Side-chain choices in a minibinder against a LuxR family transcriptional regulator

The starting design was a helical minibinder of 94 residues, modelled against a LuxR family transcriptional regulator. All structures and binding effects described here were computed, not measured.

Target sequence: MIRICIVEDQTLVRQGLRSMLALAGDMTVVAEAENGEQALVTVPDACPDVLLLDYRMPRLDGLGVLRALAERAQAHGTPLVPTLILTTFDDDELLLSAVQLGAKGYLLKDVDLPVLLQAIRTVAGGGRWLQPTLTDQVQRGLDELRPQREDETEIRILLTSREQEVLRLIAGGFNNREIAGLTTTTEGTIKGYVSNILSKLGVRDRTRAVLKAVECRLL

Starting design: SEVEFFREMARLMRESGGHGFPLLALILVAEKELEKLRDDPRFARLLERVRRLKDELLEAEKHRGSPDYRRRRREIAREFLRIQEEALEVARSR

Here is the predicted structure of the unmutated complex.
Amino acid sequence: MIRICIVEDQTLVRQGLRSMLALAGDMTVVAEAENGEQALVTVPDACPDVLLLDYRMPRLDGLGVLRALAERAQAHGTPLVPTLILTTFDDDELLLSAVQLGAKGYLLKDVDLPVLLQAIRTVAGGGRWLQPTLTDQVQRGLDELRPQREDETEIRILLTSREQEVLRLIAGGFNNREIAGLTTTTEGTIKGYVSNILSKLGVRDRTRAVLKAVECRLL
Amino acid sequence: SEVEFFREMARLMRESGGHGFPLLALILVAEKELEKLRDDPRFARLLERVRRLKDELLEAEKHRGSPDYRRRRREIAREFLRIQEEALEVARSR
């Protein structure tokens, strides 16, 4: 039985998440917090297996909660609670900061039930859930384009190891500044890698590069 | 109160278009509230409609790769909003 804590400031959404998780049968919501300040007491007290942490909250947001919990874990010599950040698609900098603080993954707040349950089970089992950074719309379109691919291996060979790493981070939703930080290089250097990746994949922009990469299984 | 509940639910659906929150989550909450109110035939009919939408959404999620999945989900969200607006009107008339 996976023990879950929910931190969400909108009452109807928090109640709805509880109801959705009850459909699984292998999960139970053991605690809830309606703001970040309350979460700092509730989460340690509940000792959940997985924290579902809303990012956008007034005053103390999800990143602030995650930072405080990480500091507490370090001070006590204990692992940070496995955390899934719930967010809207419009904040690329959220992903970088949350990963740097030790979050195990990220989900869009309008996530479908099967995806939510799989992410929770993966994180509860010690895994990470970072790959689904594409919108549901983009991912569904890519699923419909899954015909047999002739030159998947040849395209992978054309990209250097560094280019593949940058492409995976682009697909992860990171902007060039964030990628530069993660790879210990400059934004200008990353712009060069992106340009080379676009040229090698034969696409005109980042969105098409991600679509091509998923289509050819380069990620 | 039921007026405040349905007003807030409709507000959430209008502002987000159903994209900023899990649609199934909101449908389940509305179902529970309407169940409490089922002695009124007008709410009972709305409860039946919400339950159909829940079943439609769960079925649509089994076929996420379908070409029409996105359209079906939009239609479900739109009908859900209409139900919340009707529920609000019924609540105000009591």

The binder's first helix gathered Phe5, Glu8, Met9 and Leu12 around the target's own Leu12. In the following loop, Phe21 lay against target Gln10 and Val13, and Pro22 against target Met20 and Lys109. The second helix, from Leu24 to Lys32, ran along the target helix bearing Gln15, Gly16, Ser19 and Met20. Binder Glu61, Arg64, Tyr69 and Arg73 surrounded Asp112, in an acidic loop of the target.

1. The first candidate, Phe21Val in the binder's loop, was far more likely to bind, by the model. The phenylalanine had rested on target Gln10 and Val13, whereas valine only grazed Lys109 and Asp110, and binder Pro22 shifted from target Met20 to Val13. Since valine itself made so little contact, it may have helped by letting the loop settle differently. This became the working design.

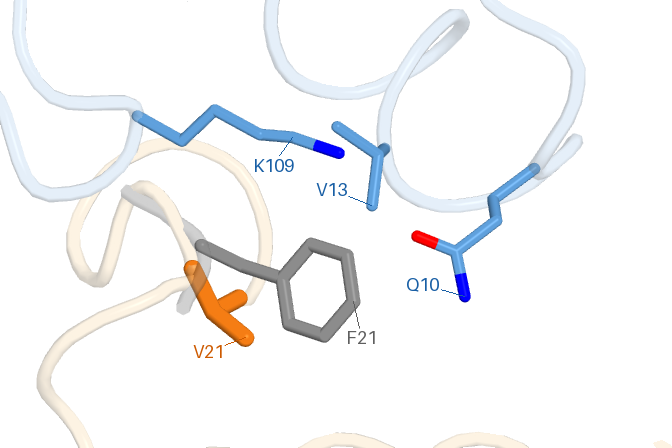
Phe21Val near target Gln10, Val13 and Lys109, with the old side chain gray, the new one orange and target residues blue. The close-ups each come from a single predicted structure, whose polar contacts are dashed; the text goes by what most predictions agree on, which may be fewer bonds.

2. Leu24Ala, in the second helix, made predicted binding far less likely. Leucine had reached both Met20 and Leu113 of the target, and with alanine the binder could not be placed reliably. A methyl group was probably too short to span these hydrophobic residues, and Leu24 stayed.

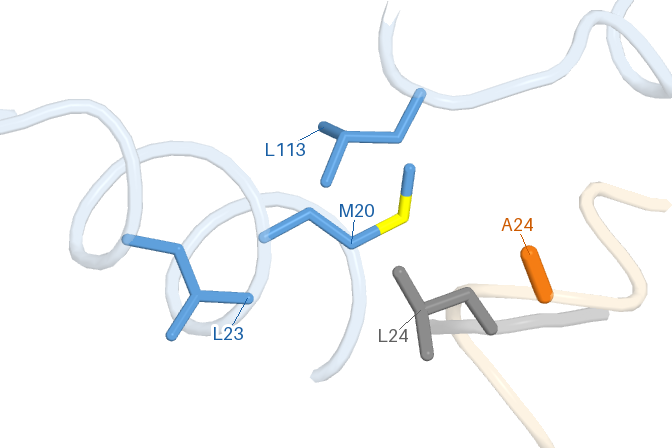
Leu24Ala beside target Met20, Leu23 and Leu113.

3. With Arg73His in the fourth helix, the model judged binding less likely. In the working design, arginine formed salt bridges with target Asp110 and Asp112, but histidine merely brushed Asp112. Shorter and mostly uncharged at neutral pH, it was presumably a poorer partner for the two carboxylates, and it was not kept.

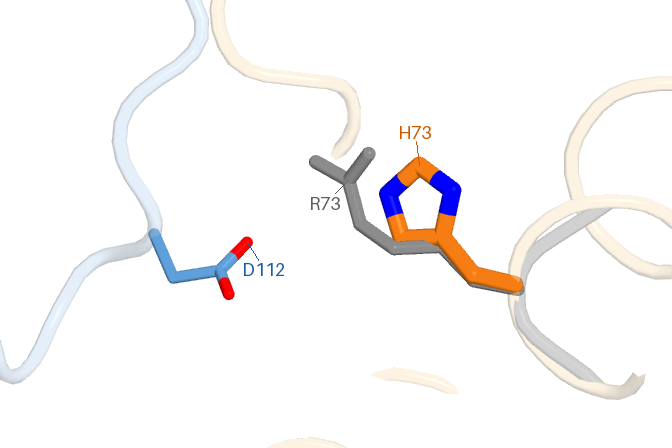
Arg73His near target Asp112, with the old binder laid onto the new pose.

4. Ala25Asp, in the second helix, gave a candidate far less likely to bind, by the model. Alanine had fitted against target Gly16 and Met20, and no dependable pose emerged with aspartate. The close approach of the two helices probably left little room for a larger side chain, or for water around its charge. The working design was unchanged.

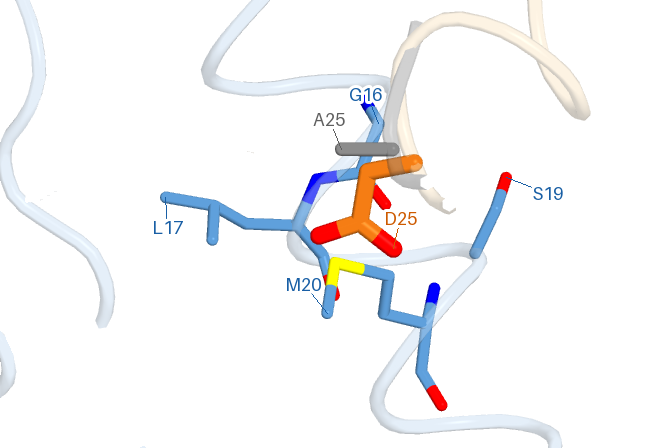
Ala25Asp laid onto the earlier design's pose, by target Gly16, Leu17, Ser19 and Met20.

5. The model rated the loop substitution Val21Met far less likely to bind. Methionine retained valine's faint contacts with target Lys109 and Asp110 and added equally faint ones with Gln10 and Val13. These contacts did not explain the drop, though a flexible, unbranched chain may have supported the loop less well. Valine remained.

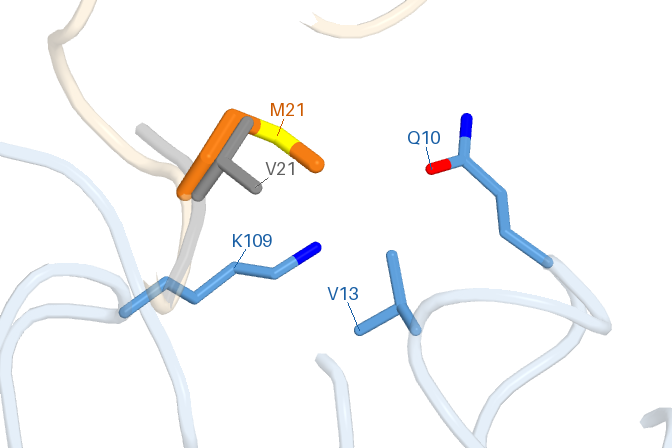
Val21Met among target Gln10, Val13 and Lys109.

6. Val29Leu, in the second helix, sharply lowered the modelled likelihood of binding. Leucine kept valine's contact with target Gln15 and also reached target Leu12, while binder Arg64 gained polar contacts with target Asp110. However, binder Leu12, Leu24 and Leu28 lost their respective contacts with target Leu12, Leu113 and Ser19. The extra bulk seemed to disturb packing elsewhere, and the candidate was dropped.

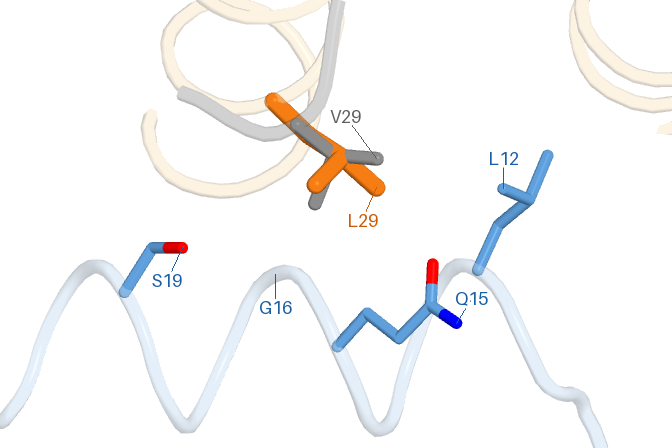
Val29Leu facing target Leu12, Gln15, Gly16 and Ser19.

7. Arg73Lys made the binder far more likely to bind, by the model. Lysine formed the same salt bridges to target Asp110 and Asp112 as arginine, so charge alone did not explain the gain. Binder Leu12 and Val21 picked up target Val13, binder Pro22 moved from Val13 to target Met20, and binder Leu26 left target Leu12. The smaller charged tip may have allowed a better overall seating. Lys73 joined Val21 in the working design.

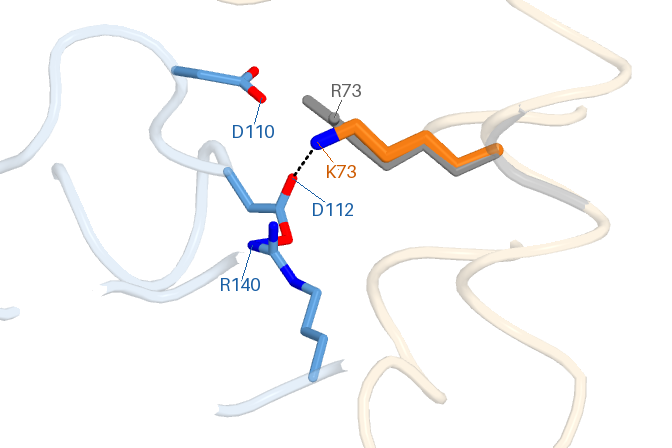
Arg73Lys near target Asp110, Asp112 and Arg140, with the old binder laid onto the new pose.

8. Binding was predicted to be far less likely with Val29His. Valine had sat against target Gln15, whereas the histidine candidate had no trustworthy placement. Together with the leucine result, this suggested limited room at position 29, where valine was retained.

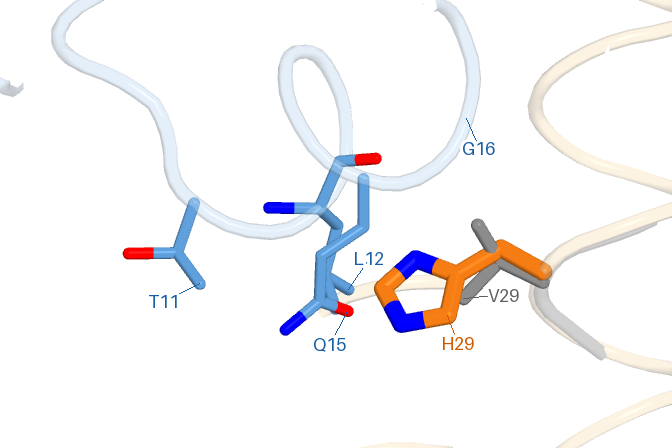
Val29His laid onto the earlier design's pose, by target Thr11, Leu12, Gln15 and Gly16.

9. The Ala25Gly candidate was more likely to bind, according to the model. Alanine had pressed on target Gly16 and Met20, while glycine only skimmed these and Ser19. In the binder's loop, the Gly20 backbone gained a hydrogen bond to target Asp110, Pro22 exchanged target Met20 and Lys109 for Val13 and Leu17, and Val21 lost target Val13. Glycine usually costs helix stability, but removing the methyl group may have permitted a closer fit here. It was carried into the working design.

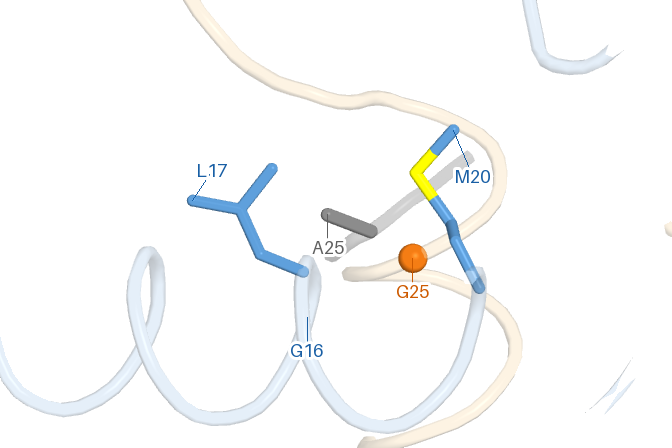
Ala25Gly opposite target Gly16, Leu17 and Met20.

10. Glu61Ile, in the third helix, left the predicted likelihood of binding about the same. Glutamate had held a negative charge close to target Asp112. Isoleucine removed that charge, kept the contact and added target Pro114. The apparent repulsion may therefore have cost little, and Glu61 stayed.

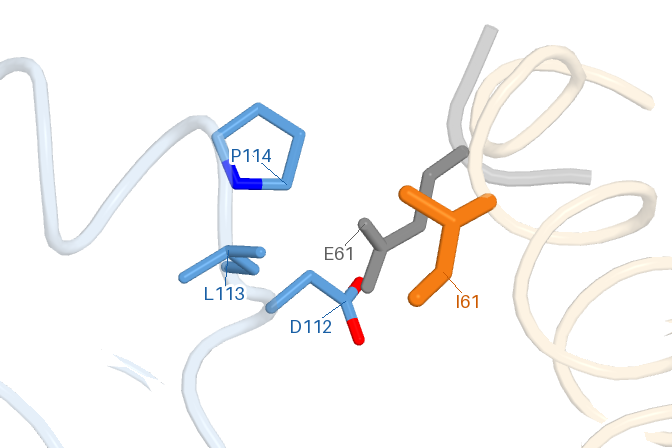
Glu61Ile beside target Asp112, Leu113 and Pro114.

11. By the model, the loop substitution Gly20Asp was about as likely to bind as the working design. Glycine's backbone hydrogen bond to target Asp110 gave way to a contact with target Thr88, with the new carboxylate close to that of Asp110. Gains and losses may have cancelled, and the substitution was not adopted.

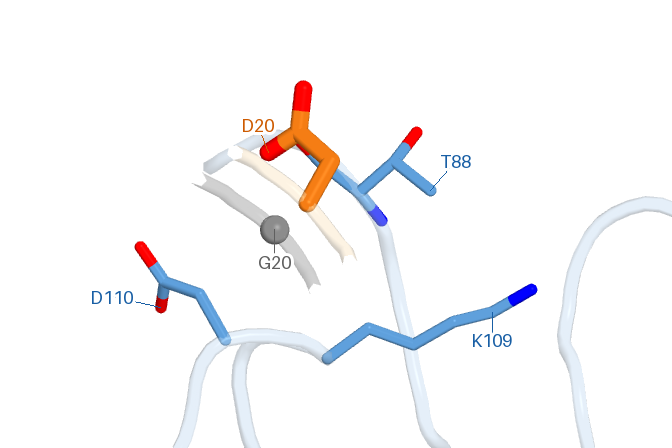
Gly20Asp near target Thr88, Lys109 and Asp110.

12. Val21Asn left the binder far less likely to bind in the model. Valine had made only glancing contact with target Lys109 and Asp110, yet with asparagine the pose became uncertain. The two are similar in size, so polarity or a different backbone preference was a plausible cause. Valine was kept.

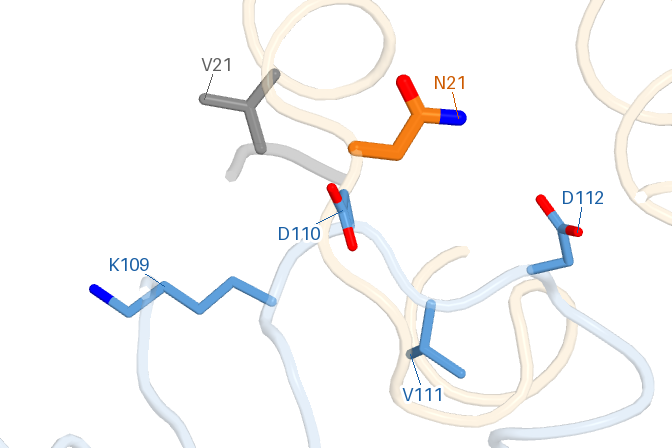
Val21Asn laid onto the earlier design's pose, by target Lys109, Asp110, Val111 and Asp112.

13. Leu12Met, in the binder's first helix, made no clear difference to predicted binding. Leucine had touched target Leu12, and methionine extended to Gln10 and Val13 as well. The wider contact perhaps only repaid the cost of ordering a more flexible chain. The working design kept leucine.

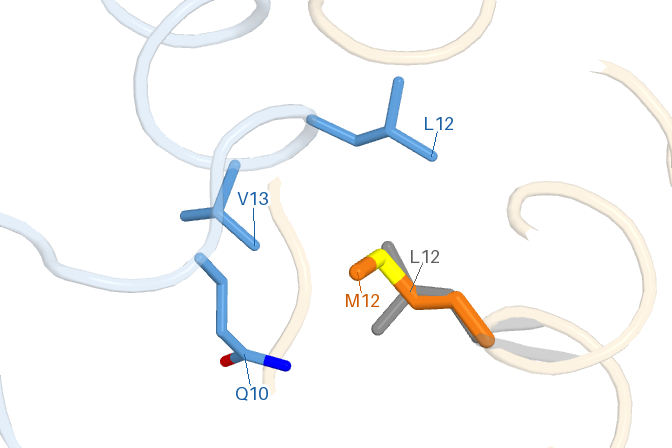
Binder Leu12Met against target Gln10, Leu12 and Val13.

14. With Val21Leu, the modelled chance of binding was essentially unchanged. Like valine, leucine lightly touched target Lys109 and Asp110. It also grazed Val13, while binder Gly20 lost its hydrogen bond to Asp110. Set beside phenylalanine, methionine and asparagine, this suggested a preference for branched aliphatic side chains, although the surrounding design differed between some of these comparisons. Val21 remained.

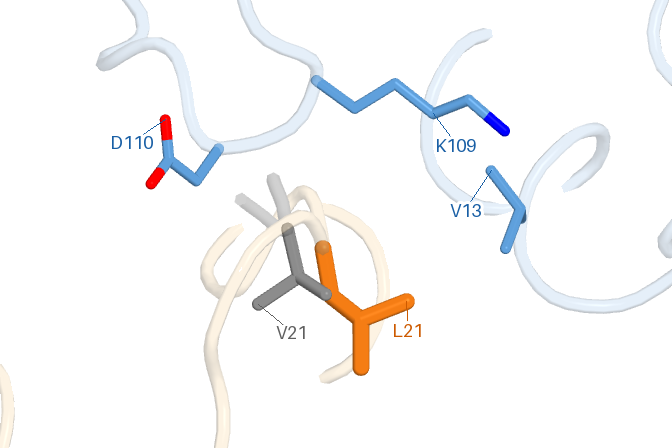
Val21Leu near target Val13, Lys109 and Asp110.

15. Arg70Trp, in the fourth helix, was neither clearly more nor less likely to bind, by the model. Arginine had formed a salt bridge with target Asp143, whereas tryptophan lay across Asp136, Gln139, Arg140 and Asp143, and binder Arg64 gained a salt bridge to target Asp136. This looked like an even trade, and it was not carried forward.

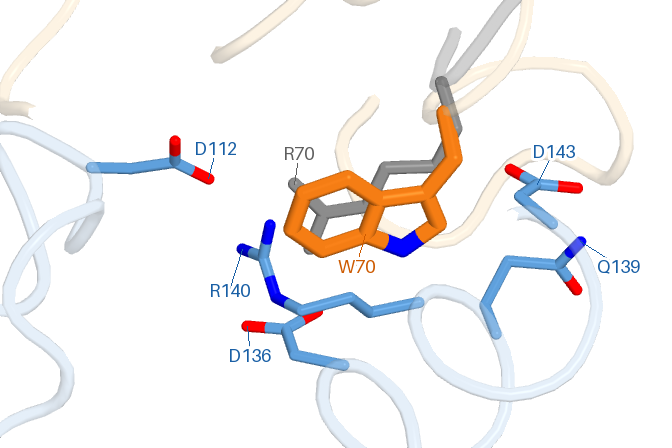
Arg70Trp with target Asp112, Asp136, Gln139, Arg140 and Asp143.

The best design overall was candidate 9, which combined Phe21Val, Arg73Lys and Ala25Gly. By the model, it was far more likely to bind than the starting design, and its interface was predicted with confidence.

Final design: SEVEFFREMARLMRESGGHGVPLLGLILVAEKELEKLRDDPRFARLLERVRRLKDELLEAEKHRGSPDYRRRKREIAREFLRIQEEALEVARSR

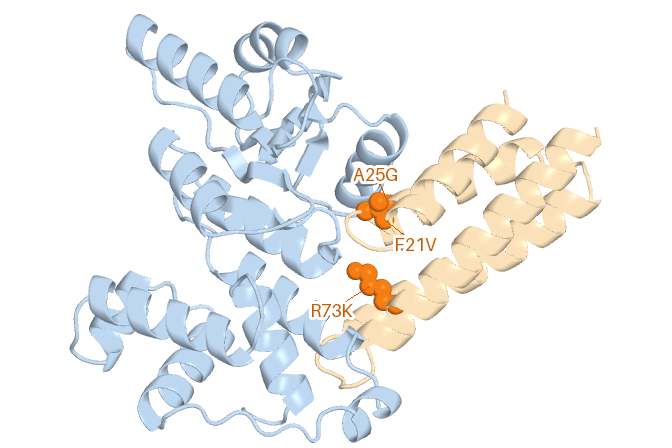
The final complex, with the target pale blue, the binder pale orange and the side chains that differ from the start as orange spheres.

Against this target, the predictions favored a binder that covered the hydrophobic patch from Leu12 to Leu23 while offering polar partners to Asp110 and Asp112. Binder Phe5, Met9, Leu12 and Leu26 enclosed target Leu12, binder Pro22 met target Val13 and Leu17, and binder Leu24 and Leu28 covered target Met20. At the acidic loop, binder Gly20, Tyr69 and Lys73 supplied hydrogen bonds and a salt bridge.

In the binder, the predictions favored valine or leucine at 21, leucine over alanine at 24, glycine at 25, compact valine at 29 and a positive charge at 73, preferably lysine. They disfavored phenylalanine, methionine or asparagine at 21, aspartate at 25, the larger leucine or histidine at 29, and histidine at 73. The substitutions tried at 12, 20, 61 and 70 were tolerated, but their new contacts brought no clear predicted gain.